Mutations in a minibinder against a PaaI family thioesterase

The binder covers a surface of a PaaI family thioesterase where a helix bearing acidic side chains lies beside beta strands and their adjoining loops. It is a helical minibinder of 88 residues.

Target sequence: MSDRKTGLKWGADEILAFLERDFPQVFRNGQSYAIERLEPKGVSVRLIAGEAQLRPGGTVSGPTMMELVDLAMYMMLLARHGDAARLCVTTNFSISFLRKPPPGDIVVDLELIKHGRALSVGDARVHAAGREMLVAHGECTYHMVSDSATQSR

Starting binder sequence: SIEKLAKNLRKKQIRDLELAKQLLLQFARRAMREAGDEEEQEKLKKEIEKEIKKVDPKDEEAVKKLFDKMMKKILKAYRKAMKKKRRR

Computed backbone of the complex, before any changes:
């Protein structure tokens, strides 16, 4: 019976519009992103790569997959907190590249494994669009900016 | 490189309705922001949302036709707005 993103401050359109307005460098290489799933503790993000992100042979590079994972974590926190997450920062990031991705779009499925007031940890699974086999697995930690204390009342 | 982005997106042959919606909205926003035409941006947004509602998500061919149709329309609006911008 889960039929809404109830309890989230921003939906997919608001997140993407915010990035386009306030963080356009995420699109600097001609890439596009789509949010394919958005839940209170999980998000799925599809990368439509730009030419500058492709290795010879048309596959997405390791650094591009890292960027996708980091962006998905940011999008998850934007969904939960809206503008209050604007200044949150990555404080830990790890990734293992498990398989060479095939040509085509890639998707990250990110799940929050911890979501505290200041600290959030996400588990990220990267795969080719339409396939379940992992091409990468990562984990990232984000911290909310502390000046949000004024919103507690 | 709005023109190049359009070529890339049209090559994908988008068959998923929600993906099509997100890409169309993003393309319209980026194109009209570059052209400086906020009024046309809002008009395109409303039209995309209206047209998406008319398409059965299970009908992949209809989704592909909708995506291509709307990409062409956004490109036409972009080119028109850019001509006005350059004339001052």
């Amino acid at each position: 019976m889960s039929d809404r993103k109830t309890g989230l401050k921003w939906g997919a359109d608001e997140i993407l519009a915010f990035l386009e307005r306030d963080f356009p460098q995420v699109f600097r290489n001609g890439q596009s992103y789509a949010i394919e799933r958005l839940e209170p503790k999980g998000v799925s993000v599809r990368l439509i790569a730009g030419e500058a992100q492709l290795r010879p042979g048309g596959t997405v590079s390791g650094p591009t997959m890292m960027e996708l994972v980091d962006l998905a974590m940011y999008m998850m926190l934007l969904a939960r907190h809206g503008d209050a997450a604007r200044l949150c920062v990555t404080t830990n990031f790890s990734i293992s590249f498990l398989r060479k991705p095939p040509p085509g779009d890639i998707v990250v499925d990110l799940e929050l494994i911890k979501h505290g007031r200041a600290l959030s940890v996400g588990d990220a699974r990267v795969h080719a669009a339409g396939r379940e086999m992992l091409v990468a697995h990562g984990e990232c930690t984000y911290h909310m900016v502390s000046d949000s204390a004024t919103q507690s009342r | 490189s709005i023109e190049k982005l359009a070529k890339n997106l049209r090559k994908k042959q988008i068959r998923d309705l929600e993906l099509a919606k997100q890409l169309l909205l993003q393309f319209a926003r980026r194109a009209m922001r570059e052209a400086g035409d906020e009024e046309e941006q809002e008009k395109l947004k409303k039209e995309i949302e209206k047209e998406i509602k008319k398409v059965d998500p299970k009908d992949e061919e209809a989704v592909k036709k909708l995506f291509d149709k709307m990409m062409k329309k956004i490109l036409k609006a972009y080119r028109k707005a850019m001509k006005k911008k350059r004339r001052r």

All structures and binding outcomes here are computed predictions, not measurements. Each trial mutates the best design so far, called the incumbent, and its mutations are carried forward only if the variant takes that place.

Trial 1 combines L23F and Q26E in binder helix 2. L23 grazes target S32 and I48, while Q26 rests against target L16 and hydrogen-bonds to the backbone of target Y33. Predicted binding strength for the variant is far lower than for the incumbent. No reliable bound arrangement emerges. The larger ring may crowd the interface, or target E20 may repel the new glutamate, but the two effects cannot be separated.

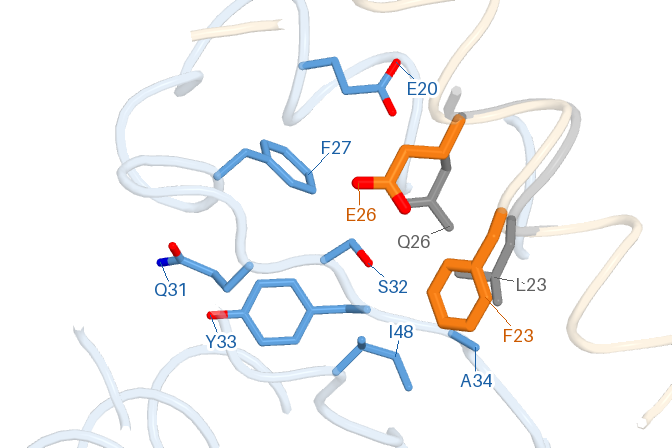
Binder L23F and Q26E are shown with target E20, F27, S32, Y33 and I48, with old side chains gray, new ones orange and target residues blue. Dashes in these pictures mark polar contacts in a single prediction; some don't hold up in repeat predictions, and the text doesn't count them.

Trial 2 makes D68L in binder helix 4, where the aspartate has no lasting contact with the target. Against the incumbent, the computed outcome is negative for binding. The leucine also stays clear of the target, so the contacts do not explain the loss.

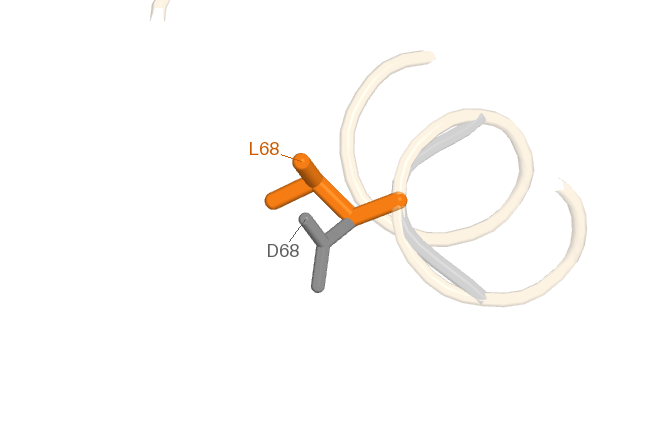
Binder D68L is shown with the old binder laid onto the new pose and no target residue near enough to draw.

Trial 3 makes Q26N, shortening the binder side chain that reaches target L16 and the Y33 backbone. The predicted binding outlook is strongly negative. N26 only brushes target L16, E20 and Y33, and the hydrogen bond is gone. In this background, the shorter amide probably lacks the necessary reach.

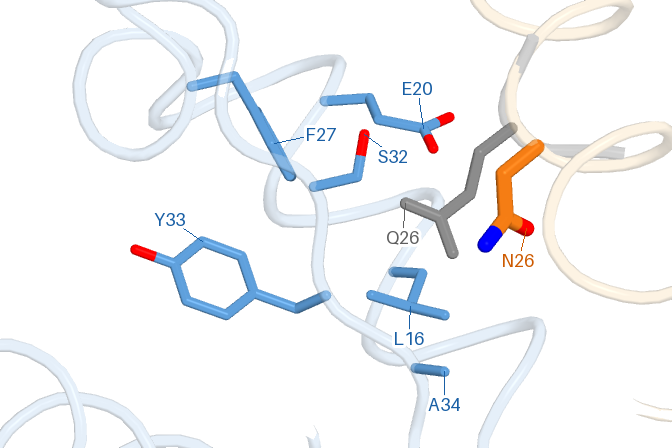
Binder Q26N is shown with target L16, E20, F27 and Y33.

Trial 4 pairs L19Y in binder helix 2 with K45M in helix 3. L19 lies against target R46, and K45 has no regular target partner. Modelling suggests much poorer binding to the target. The binder cannot be placed with confidence. Crowding by the tyrosine is plausible, although K45M may contribute.

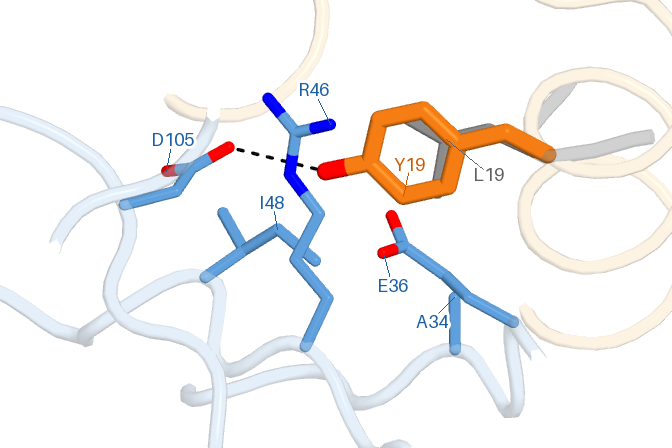
Binder L19Y is shown with target A34, E36, R46 and I48.

Trial 5 makes D16E in a binder loop, where the aspartate holds no persistent target contact. The takeaway is that predicted binding improves. E16 forms a salt bridge with target R46, probably because the extra methylene brings the same negative charge within reach. D16E is carried forward.

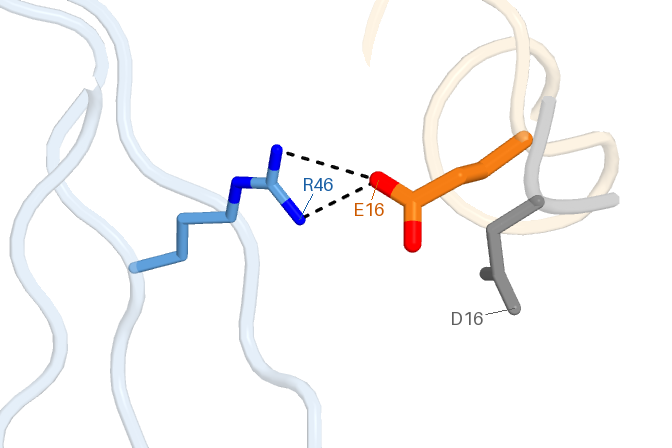
Binder D16E is shown with target R46.

Trial 6 combines L5V in binder helix 1 with L19A. L5 skims target G30 and S32, and L19 leans on target R46. Modelled binding strength seems lower than for the incumbent. V5 settles against target G30, while A19 leaves R46 and only grazes target A34. Other contacts shift: binder N8 bonds to the target A49 backbone, binder L9 meets target I48, and binder Q22 replaces Q26 against target L16. These gains may not repay the lost leucine packing, though neither mutation is tested alone.

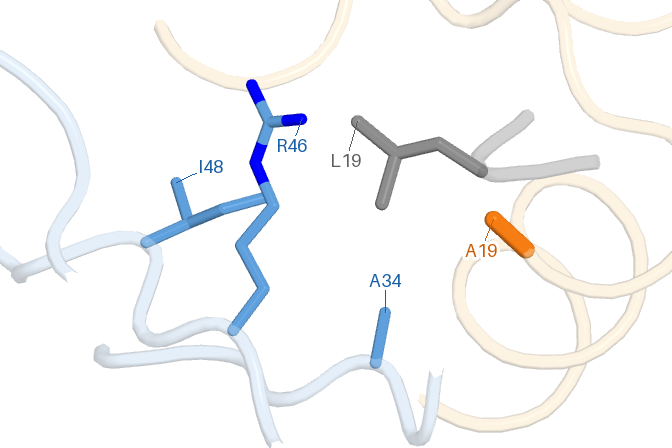
Binder L19A is shown with target A34, R46 and I48.

Trial 7 makes K21R in binder helix 2, replacing a lysine with no consistent target contact. Compared with the incumbent, the computed result is positive for binding. R21 forms a salt bridge with D13 on the target helix. Arginine's longer reach and broad charged group probably engage this carboxylate more readily. K21R joins D16E in the incumbent.

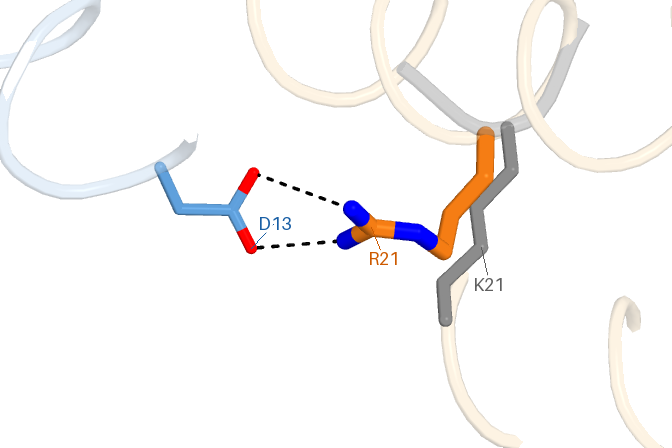
Binder K21R is shown with target D13.

Trial 8 pairs K12Y in binder helix 1 with R30H in helix 2. K12 lies across target I48 and forms a salt bridge with target D105, while R30 rests on target E20 and F27. The modelled outlook for binding is sharply negative. Y12 still touches I48 and D105 and hydrogen-bonds to target R46, and H30 keeps both its neighbours. The D105 salt bridge disappears, however, and removing positive charge beside acidic residues may be costly at either site.

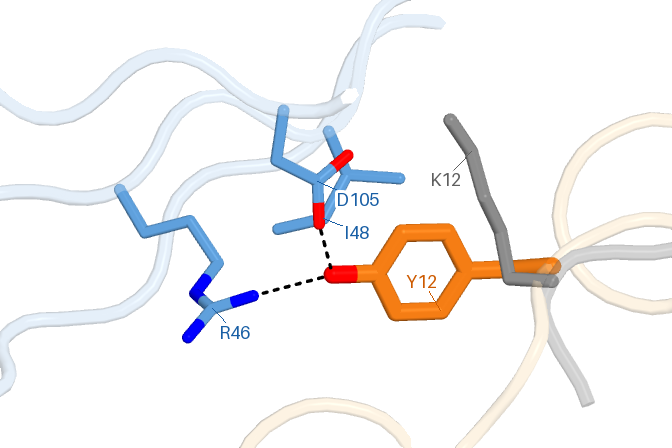
Binder K12Y is shown with target R46, I48 and D105.

Trial 9 makes N8F in binder helix 1, where the asparagine hydrogen-bonds to the backbone of target A49. The prediction suggests poorer binding. F8 lies against target I48, A49 and G50, while binder R30 loses its packing with target E20 and binder R33 parts from target R21. In this background, the ring's packing may not offset these losses and the missing hydrogen bond.

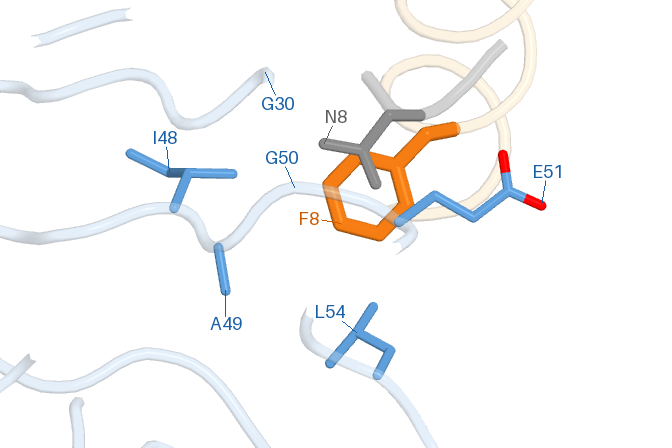
Binder N8F is shown with target I48, A49 and G50.

Trial 10 combines L19M and R21Y. Binder L19 sits against target R46, and binder R21 pairs with target D13. In short, predicted binding deteriorates. M19 still meets R46, but Y21 finds no stable partner and binder E16 loses its salt bridge. Gains elsewhere, including a bridge from binder R29 to target D13, apparently fail to compensate. The lost charge pairs are a likely cause, with each mutation's share unresolved.

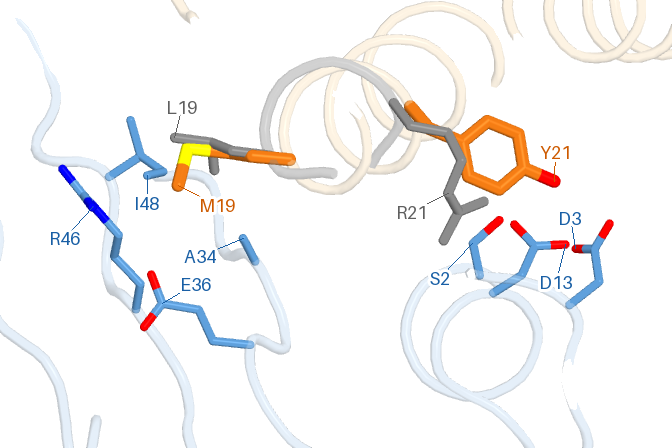
Binder L19M and R21Y are shown with target D13, A34, E36, R46 and I48.

Trial 11 makes N8F and Q26N together. Binder N8 bonds to the target A49 backbone, while binder Q26 contacts target L16 and E20 and bonds to the Y33 backbone. Predicted binding strength is higher than for the incumbent. F8 only brushes target I48 and A49, and N26 sits loosely by target L16, E20 and F27. Binder R30 takes over from R29 in the salt bridge to target E20, and binder E49 approaches the like-charged target D13. Each mutation alone lowers predicted binding, so the pair may let the binder settle differently, but the contacts offer no clear explanation. Both are carried forward.

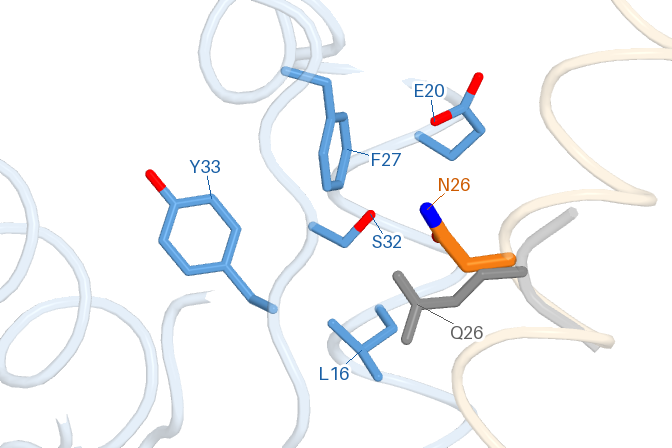
Binder Q26N is shown with target L16, E20, F27 and Y33.

Trial 12 makes E16Y, replacing the binder glutamate that pairs with target R46 and lies near the acidic target E36. The computed outcome against the incumbent is strongly negative for binding. Y16 keeps no lasting target contact. The salt bridge therefore seems to outweigh any repulsion from E36.

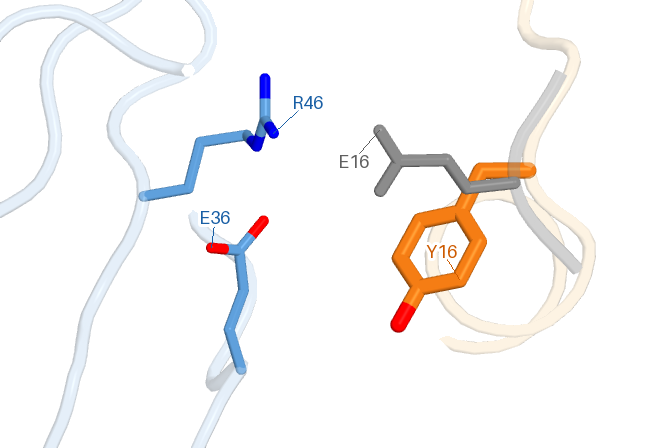
Binder E16Y is shown with target E36 and R46.

Trial 13 makes L5Q, where the binder leucine lightly touches target G30 and S32. The predicted binding outlook is roughly neutral, and the incumbent stays. Q5 rests on target G30, and binder F8 gains contact with target G50. This peripheral position appears not to require a hydrophobic side chain.

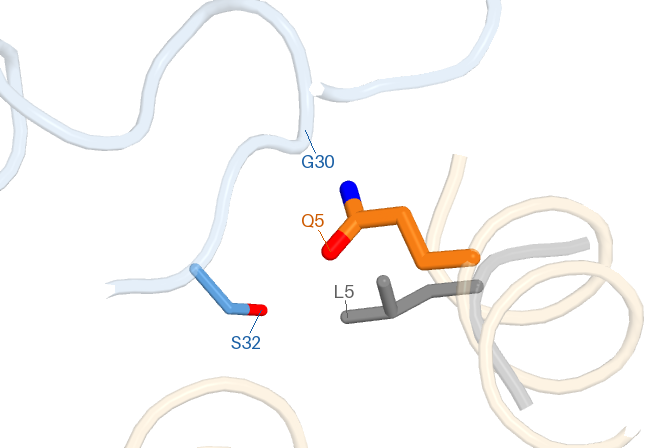
Binder L5Q is shown with target G30 and S32.

Trial 14 combines L5Y and R30D. Binder L5 grazes target G30 and S32, while binder R30 lies against target F27 and E20 and forms a salt bridge with the latter. Modelling points to far poorer binding. No dependable pose is found. Placing an aspartate beside E20 probably turns attraction into repulsion, although the bulky tyrosine may also interfere.

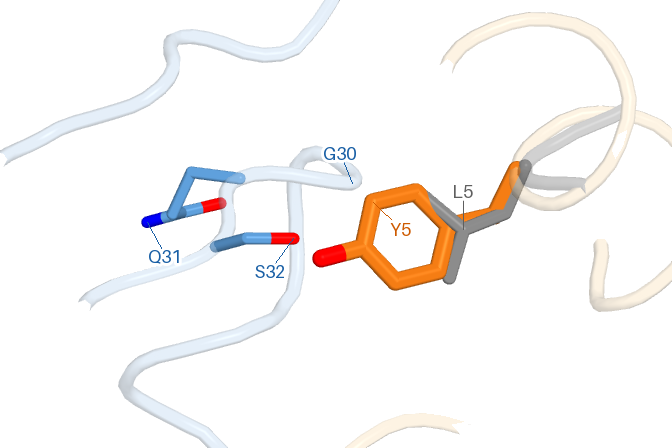
Binder L5Y is shown with target G30, Q31 and S32, with the variant laid onto the earlier design's pose.

Trial 15 pairs F8H with L25Q in binder helix 2. F8 has glancing contact with target I48 and A49, as L25 does with target D13. The upshot is that predicted binding holds about steady, and the incumbent remains. H8 restores a hydrogen bond to the target A49 backbone, while Q25 has no regular partner. The changes may each be minor, or they may cancel.

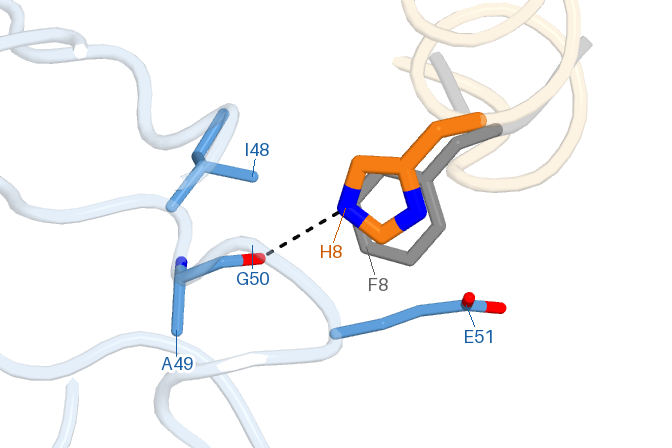
Binder F8H is shown with target I48, A49, G50 and E51.

The best design overall comes from trial 11. It carries N8F, D16E, K21R and Q26N, and it is predicted to bind far better than the starting design, with a confidently modelled interface.

Final binder sequence: SIEKLAKFLRKKQIRELELARQLLLNFARRAMREAGDEEEQEKLKKEIEKEIKKVDPKDEEAVKKLFDKMMKKILKAYRKAMKKKRRR

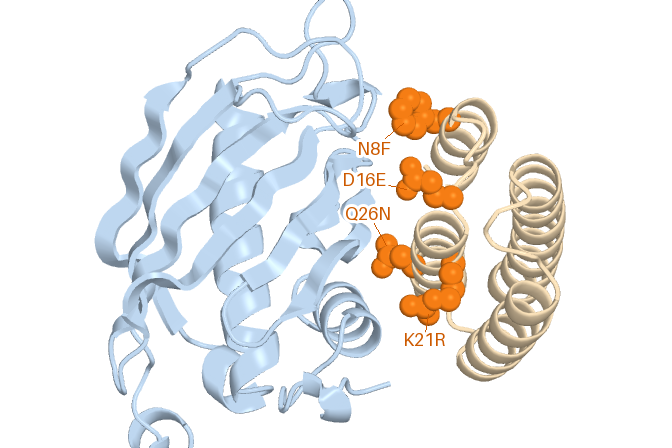
The final complex is shown with the target pale blue, the binder pale orange and the side chains that differ from the start as orange spheres.

For this target, the predictions favor long charged side chains that reach opposite charges: binder K12 to target D105, binder E16 to target R46, binder R21 to target D13, and binder R30 to target E20. Packing supports these pairs, with binder K12 and L23 on target I48, binder L19 on target R46, binder R29 on target A17 and E20, and binder R30 on target F27. Binder Q22 lies against target L16, A34 and I35, and its amide bonds to the I35 backbone.

The predictions also favor keeping leucine at binder position 19 and introducing F8 and N26 together instead of singly, while position 5 tolerates glutamine. They disfavor aspartate or tyrosine at position 16 and, for no evident interface reason, leucine at 68. Variants that remove positive charge at 12, 21 or 30 also fare worse in the models, although this evidence, like that for position 19, comes from paired mutations.